Interviewer: The starting design is a 66-residue minibinder against prefoldin subunit 1 from Eucestoda.

The target sequence is: MSEKGMDPDIQKAVIELKNKTTQANQQIGFLNAQINALNTQIRRSELVTEQVKELPDGTNTYSSVGRMFIQKSVSEIISDLADQRKECQHNVESLQAKLDYVNKGLQEAQQGLRDLISLKQQKM

The starting binder is: SLNLSGRRQIVVFFRNPGGDIEPLNADSVEDDPDDPDYLIVIYTDADGRTRTRRIPKDEIDIIIEQ

Structure prediction before any mutation:
């Protein structure tokens, strides 16, 4: 487009796509930040598990709960860490699905504009 | 309440979202008598000096006494 006299339909679609892209990018940024935080929690949980699993089951181990520490076995600690990872993994999957949906919607809008431009140019 | 001291090794694992904070090897761990949200941790640093650190409980995940 070497001139500002674009077809009015194309000009309107470009503005709408720009607005949609801005909103999508903000949502993508937010979703990616949440996913990154959860993946970091998963990696930490894995590292803690590797450090704890070599301890004898009779080891005095305490888990933080609010203002208290509750004595748990090494096996209970490992099980709790695994449950935490499973919950985080499920949340990542849900967020990834939302991310995929937002990206797909944006790709479809971009393709719609390309198709409109192509159609208008062929008729000219 | 938590009161750990003696000849056993005490290891404090922190809530560590970035994975970059090493566990603390402590000589003793006790509740802060002035604030129930804190622990008083006594440890020996790399130079062999005894240090006291006041640590919020919400920064601590697991404590191991070996």
């Amino acid at each position: 487009m070497s001139e500002k006299g674009m077809d009015p339909d194309i000009q309107k679609a470009v503005i709408e796509l720009k607005n949609k892209t801005t909103q999508a990018n903000q949502q993508i940024g937010f979703l990616n930040a949440q996913i990154n935080a959860l993946n970091t929690q998963i990696r930490r949980s894995e590292l803690v598990t590797e450090q704890v699993k070599e301890l004898p089951d009779g080891t005095n181990t305490y888990s933080s709960v609010g203002r208290m520490f509750i004595q748990k076995s090494v096996s209970e600690i490992i099980s709790d860490l695994a449950d935490q990872r499973k919950e985080c993994q499920h949340n990542v999957e849900s967020l990834q699905a939302k991310l995929d949906y937002v990206n797909k919607g944006l790709q479809e809008a971009q393709q719609g504009l390309r198709d409109l431009i192509s159609l208008k140019q062929q008729k000219m | 309440s938590l009161n750990l001291s003696g000849r056993r090794q005490i290891v404090v694992f922190f809530r560590n979202p970035g994975g970059d904070i090493e566990p603390l090897n402590a000589d003793s761990v006790e509740d802060d008598p002035d604030d129930p949200d804190y622990l008083i941790v006594i440890y020996t640093d790399a130079d062999g000096r005894t240090r006291t650190r006041r640590i919020p409980k919400d920064e601590i995940d697991i404590i191991i006494e070996q």

How does it sit?

Designer: Every structure and binding outcome here is computed, not measured. The binder's last strand pairs with a target strand, Ile63 to Tyr62 and Glu65 to Asn60. Binder Leu2, Leu4, Leu39 and Ile60 gather around the target's Tyr62 and Phe69. Binder Phe13 rests on a target helix at Gln51, while Asp37 and Asp61 form salt bridges with target Arg67 and Arg44, respectively. This is the first baseline, the best design so far, against which a variant is compared.

Interviewer: What does tyrosine in place of Ile62 do to the strength of the complex?

Designer: It weakens it, by prediction. The isoleucine, on the pairing strand, grazes target Val48, Thr61, Tyr62 and Ile77. The variant has no reliable placement, but a large polar ring may be too much for that space.

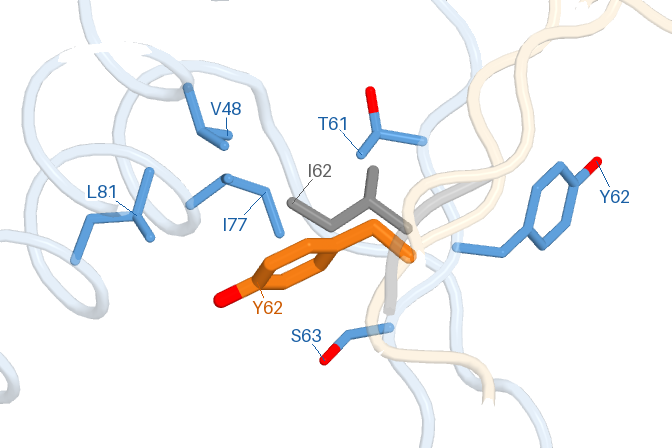
Tyrosine in place of binder Ile62 near target Val48, Thr61, Tyr62 and Ile77, with the old side chain gray, the new orange and target residues blue. Each close-up shows one of several predicted models, with close polar atoms joined by dashes; only those that persist from model to model count as bonds in the text.

Interviewer: Might a variant with histidine in place of Phe13, aspartate in place of Asn16, leucine in place of Asp27 and valine in place of Ile62 bind more poorly?

Designer: Yes, poorer binding is expected. Phe13 lies against target Gln51, Asn16 and Ile62 make only light contact, and Asp27 has no steady partner. The new pose is uncertain, and the loss cannot be assigned to one change.

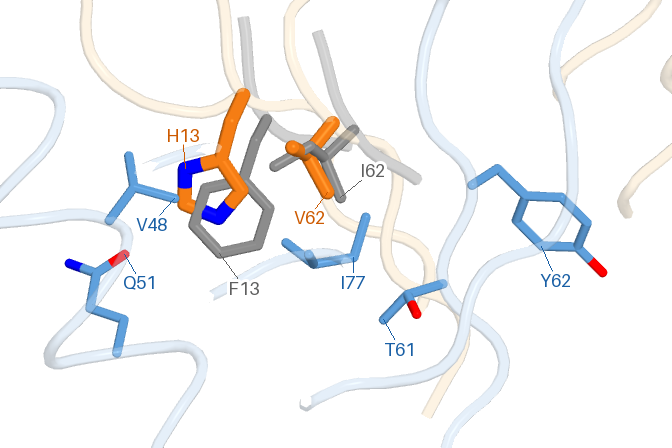
Valine at binder position 62 and histidine at 13, with target Val48, Gln51 and Ile77.

Interviewer: Do tyrosine in place of Leu2, aspartate in place of Arg15, threonine in place of Asn16 and tryptophan in place of Ile63 make the association less stable?

Designer: Yes, far less stable in the prediction, with no dependable pose. Leu2 and Ile63 both meet target Phe69, and loop residues 15 and 16 brush target Arg44. Tryptophan might crowd the strand pairing, though it is not tested alone.

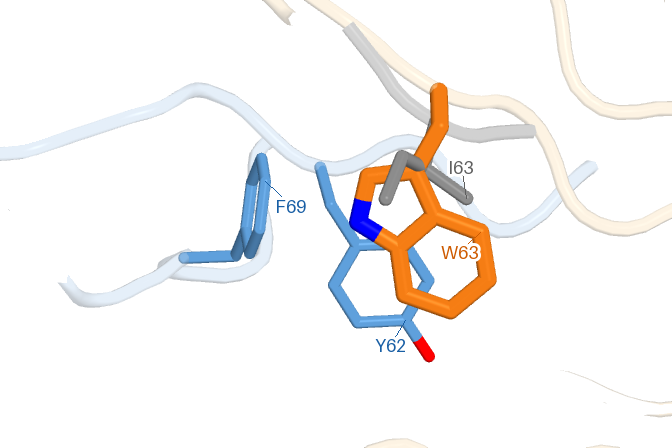
Tryptophan in place of binder Ile63, beside target Tyr62 and Phe69.

Interviewer: Is phenylalanine in place of Leu2 an improvement or a regression?

Designer: A predicted improvement, and the new baseline. Both side chains lie against target Tyr62 and Phe69, but a ring probably covers those aromatics more fully. Binder Ile64 also gains contact with target Thr61.

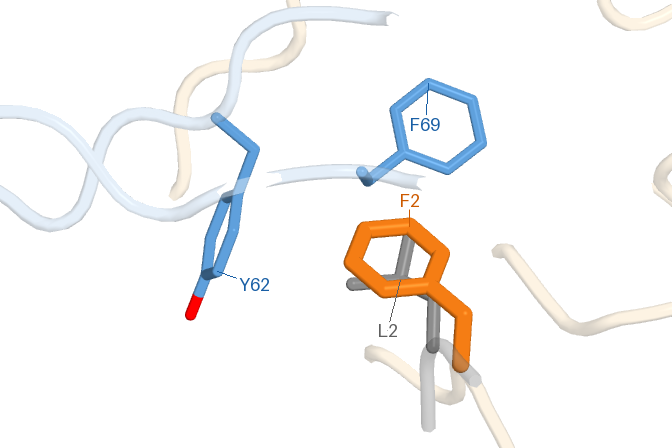
Phenylalanine in place of binder Leu2, beside target Tyr62 and Phe69.

Interviewer: How does arginine in place of Phe14 rate: better, worse or equivalent?

Designer: Equivalent, as modelled, so the baseline stays. This strand position loses its backbone hydrogen bond to target Arg44, and the binder's bonds to target Ser64 go too. New contacts, including binder Ile21 against target Leu47, may compensate.

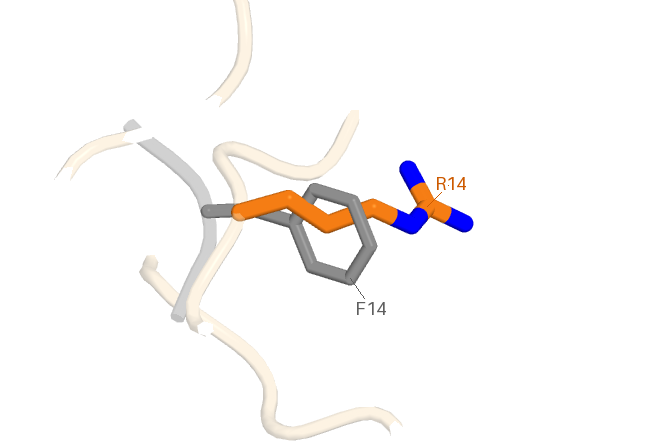
Arginine in place of binder Phe14, with the old binder laid onto the new pose and no target residue close enough to draw.

Interviewer: Does valine in place of Ile62, by itself, give tighter binding?

Designer: No, the predicted binding is looser. Isoleucine skims target Val48, Tyr62 and Ile77, whereas the shorter valine settles against Ile77 alone. The narrower reach may cost something in this setting, but the contacts offer no clear explanation.

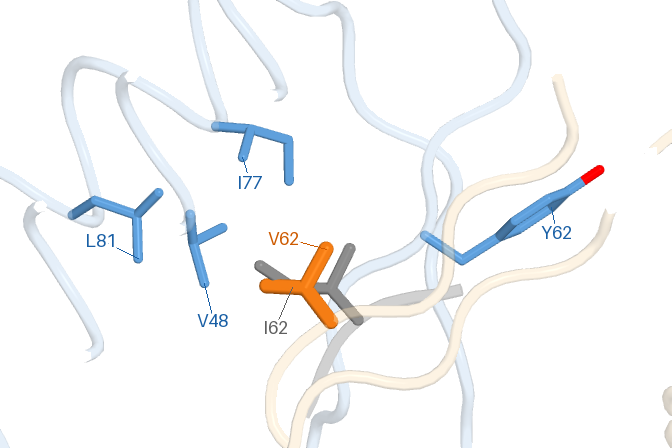
Valine in place of binder Ile62, near target Val48, Tyr62, Ile77 and Leu81.

Interviewer: What does glutamine in place of Leu39 do to the complex?

Designer: It is predicted to weaken it. This strand position still meets target Phe69, but a polar amide is probably a poorer partner for the ring. Hydrogen bonds also shift around target Ser64, and binder Phe14 loses its bond to target Arg44.

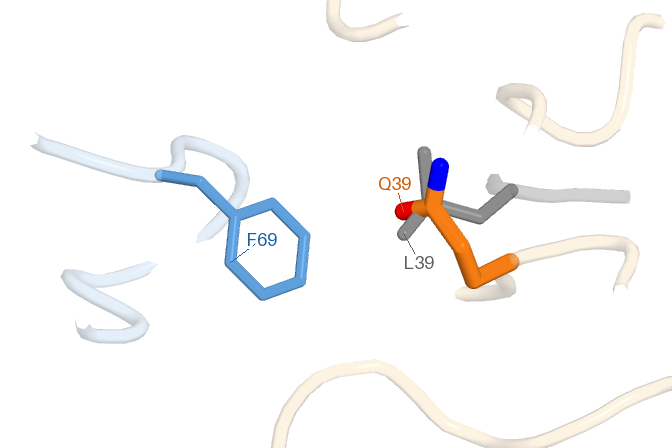
Glutamine in place of binder Leu39, beside target Phe69.

Interviewer: Would you expect leucine in place of Phe13 to bind more poorly?

Designer: No, it should bind better, and it joins Phe2 in the baseline. The ring touches target Val48 and Gln51, while leucine keeps only Gln51. Binder Arg15 and Ile21 now rest on target Arg44 and Leu47, though some hydrogen bonds disappear. A smaller nonpolar group may let the binder settle more comfortably against the helix.

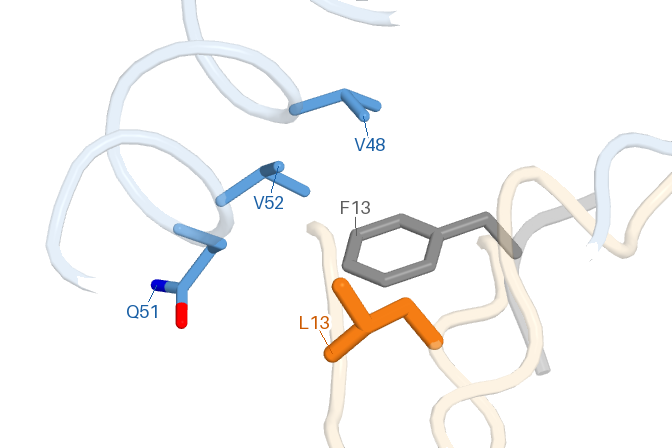
Leucine in place of binder Phe13, near target Val48, Gln51 and Val52.

Interviewer: Does threonine in place of Leu13 make the association less stable?

Designer: Yes, computed stability falls. The contact with target Gln51 goes, along with those just gained by binder Arg15 and Ile21. Threonine seems too short and polar to hold this side against the helix.

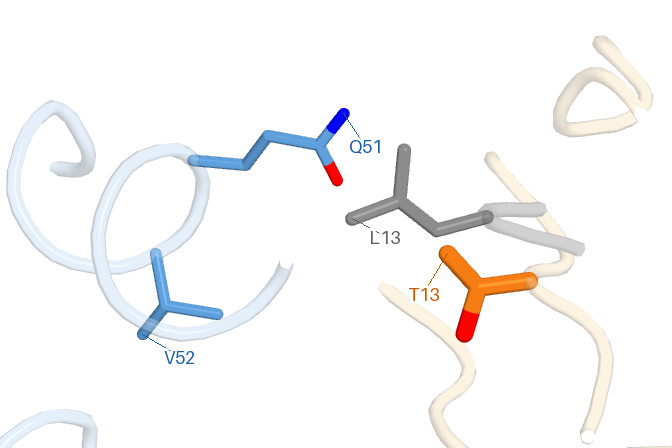
Threonine in place of binder Leu13, near target Gln51 and Val52.

Interviewer: Take lysine in place of Leu4, valine in place of Ile60, glutamate in place of Ile63 and serine in place of Gln66. Improvement or regression?

Designer: A large predicted regression, without a trustworthy pose. Leu4, Ile60 and Ile63 together cover target Tyr62 and Phe69, while Gln66 is peripheral. Burying charges against those rings is plausibly costly, but no change is isolated.

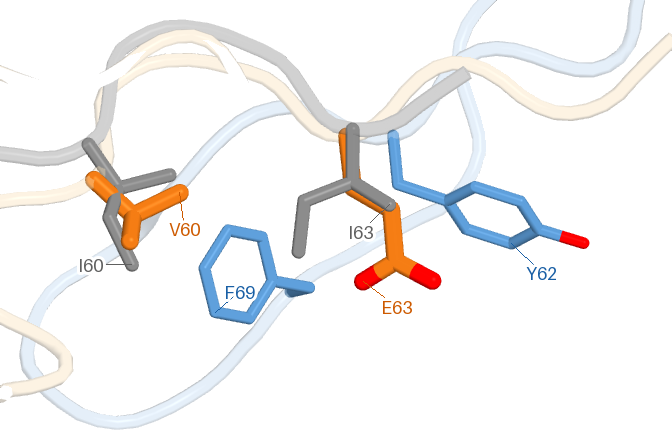
Glutamate at binder position 63 and valine at 60, with target Tyr62 and Phe69.

Interviewer: Is phenylalanine in place of Ile64 better, worse or equivalent?

Designer: Equivalent in the prediction, and not kept. The ring retains target Leu55 and Thr61 and adds Thr59. However, binder Ile63 loses side-chain contact with target Tyr62, and binder Glu65 loses its hydrogen bond there, so gains and losses may cancel.

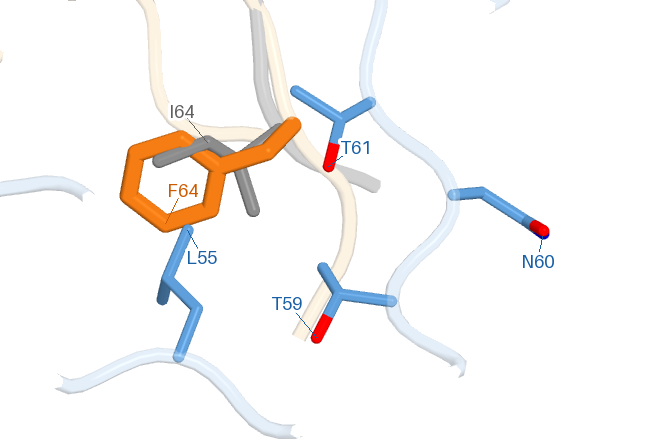
Phenylalanine in place of binder Ile64, near target Leu55, Thr59, Asn60 and Thr61.

Interviewer: Does glutamate in place of Lys57 bind more tightly?

Designer: No, less tightly, as computed. Both loop side chains lie along target Arg67 and Phe69, but lysine also donates a hydrogen bond to the Arg67 backbone, which glutamate cannot. A backbone bond to target Ser64 goes as well, and no salt bridge appears despite the nearby arginine.

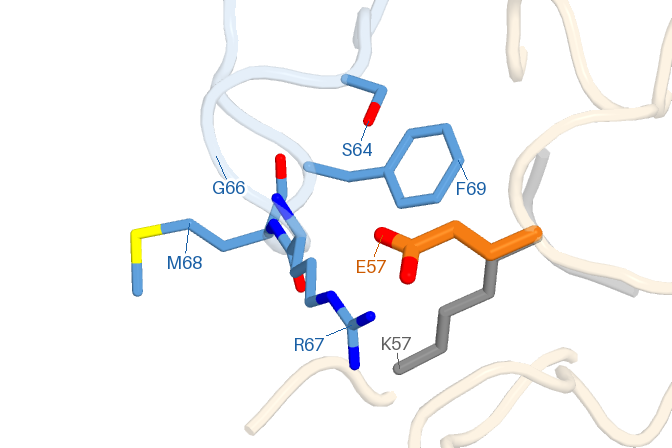
Glutamate in place of binder Lys57, near target Ser64, Arg67 and Phe69.

Interviewer: What does glutamate in place of Asp58 do to binding strength?

Designer: Nothing notable is predicted, so aspartate stays. A backbone hydrogen bond from this loop to target Arg44 fades to a glancing contact, suggesting that the bond contributes little.

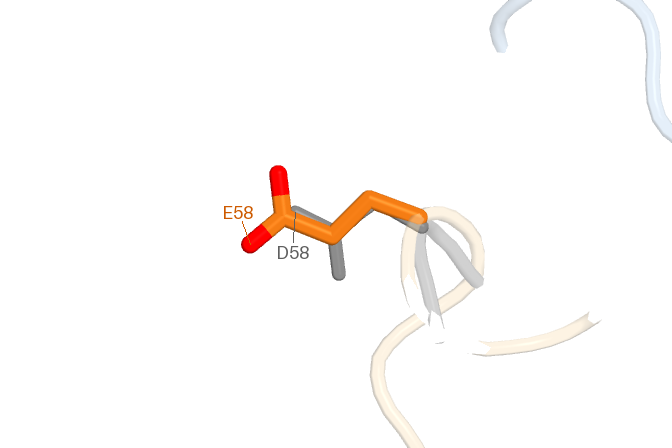
Glutamate in place of binder Asp58, with no target residue close enough to draw.

Interviewer: Might leucine in place of Asp61 bind more poorly?

Designer: No, binding should be similar, and the baseline holds. The salt bridge to target Arg44 goes, as do backbone bonds from binder Asp58 and Glu59. Leucine lies against both Arg44 and the target's Val48, so nonpolar contact apparently can replace the charge pair.

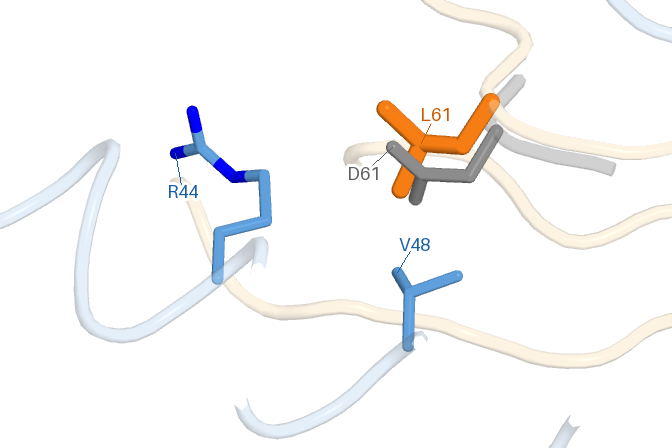
Leucine in place of binder Asp61, beside target Arg44 and Val48.

Interviewer: Do proline in place of Asp20, histidine in place of Glu59, alanine in place of Asp61 and valine in place of Ile62 destabilize the association?

Designer: No, it is predicted to become more stable, and all four enter the baseline. Target Arg44 loses its bonds to binder positions 59 and 61 and instead hydrogen-bonds to the backbone of Phe14, Arg15 and Pro20. Ala61 keeps target Val48, which Leu13 now reaches too, and Val62 keeps target Val52, Thr61 and Ile77. Removing acids may free the arginine to move, but no single change earns the credit. Valine fares worse alone in an earlier baseline, so its effect may depend on context.

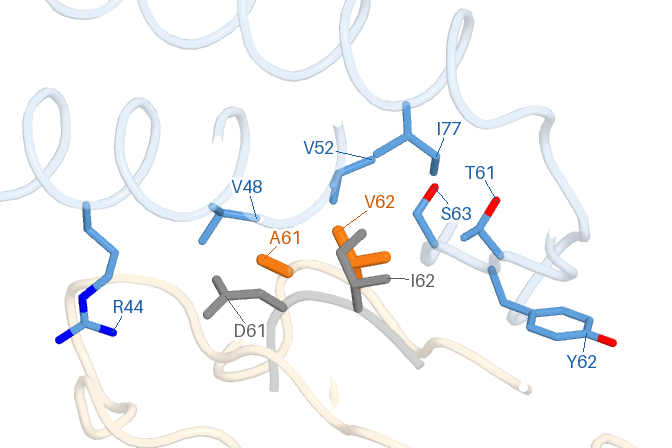
Valine at binder position 62 and alanine at 61, with target Arg44, Val48, Val52 and Ile77.

Interviewer: Is arginine in place of Phe2 a step forward or back?

Designer: A step back, by prediction. Contact with target Tyr62 and Phe69 vanishes, binder Leu4 leaves Tyr62, and binder Glu65 loses a hydrogen bond to target Asn60. A nonpolar residue here appears to secure its neighbours too.

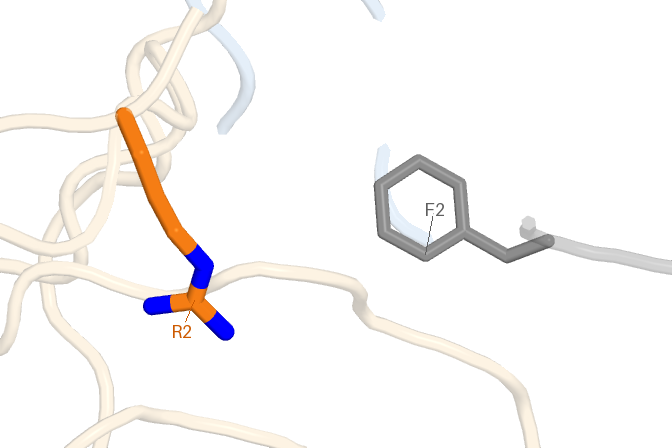
Arginine in place of binder Phe2, with the old binder laid onto the new pose and no target residue close enough to draw.

Interviewer: How would you rate histidine in place of Asn16?

Designer: Equivalent, as modelled, so asparagine remains. Either residue rests this loop on target Thr40, Gln41 and Arg44, and that polar stretch of helix seems to accept both.

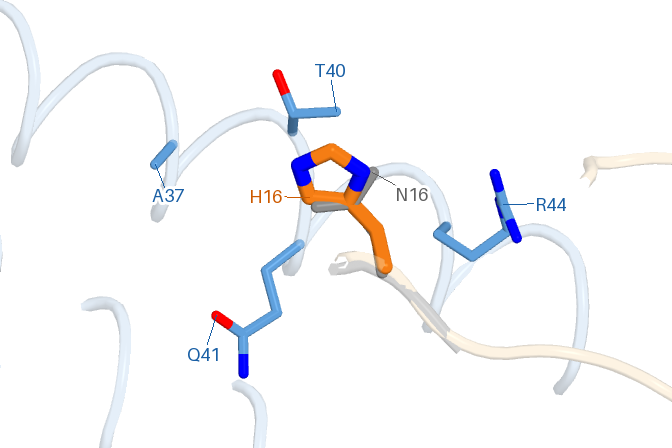
Histidine in place of binder Asn16, near target Thr40, Gln41 and Arg44.

Interviewer: Does tyrosine in place of Phe14 tighten binding?

Designer: No, looser binding is expected. Binder positions 14 and 15 lose their backbone bonds to target Arg44, and binder Arg15 ends up near that like charge. Arginine at 14 loses its bond without penalty in an earlier baseline, so this arrangement may matter more now. Why a hydroxyl disturbs it is unclear.

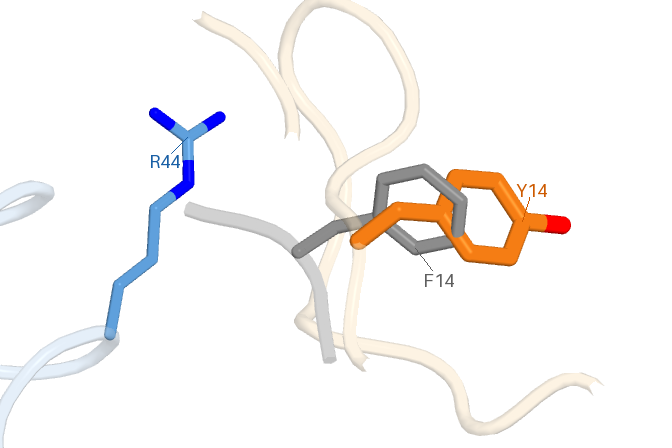
Tyrosine in place of binder Phe14, near target Arg44.

Interviewer: What do alanine in place of Leu39, arginine in place of Lys57, methionine in place of Ile60 and tyrosine in place of Gln66 do to the complex?

Designer: They greatly weaken it in the prediction. Yet positions 39, 57 and 60 still touch target Phe69, Arg57 keeps the bond to the target's Arg67 backbone, and Tyr66 rests on target Leu55. The contacts do not explain the drop, though the fit around Phe69 may suffer.

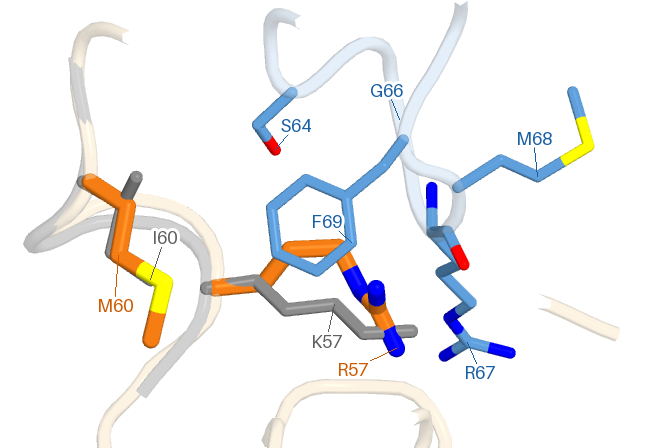
Arginine at binder position 57 and methionine at 60, with target Ser64, Arg67 and Phe69.

Interviewer: Which design comes out best overall?

Designer: The one carrying Phe2, Leu13, Pro20, His59, Ala61 and Val62. It is predicted to bind far better than the start, with a confidently modelled interface.

Its sequence is: SFNLSGRRQIVVLFRNPGGPIEPLNADSVEDDPDDPDYLIVIYTDADGRTRTRRIPKDHIAVIIEQ

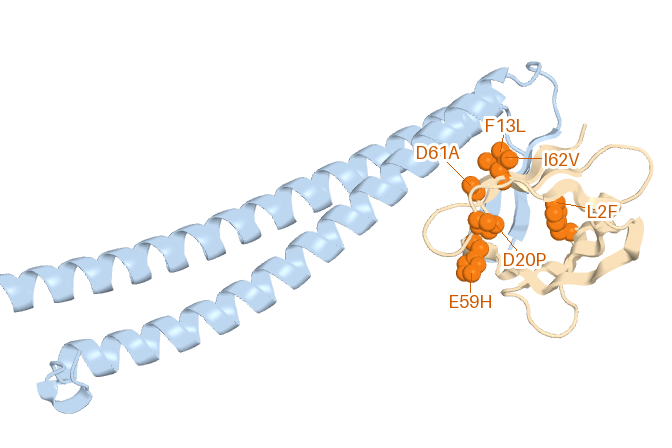
The whole final complex, target pale blue and binder pale orange, with side chains that differ from the start as orange spheres.

Interviewer: What does this target want from a binder?

Designer: The predictions favor a strand paired through binder positions 63 and 65, with nonpolar cover over target Tyr62 and Phe69: phenylalanine at 2, leucine at 4 and 39, and isoleucine at 60 and 63. They favor leucine at 13 against the helix, a compact aliphatic residue at 62, and lysine at 57 bonding to the target's Arg67 backbone. In the best model, target Arg44 is held by binder backbone at 14, 15, 19 and 20, with no need for an acid at 61. Positions 16, 58 and 64 tolerate the changes tried. The predictions disfavor charged or polar groups on the aromatic patch, threonine at 13, glutamate at 57, and tyrosine at 14 or 62.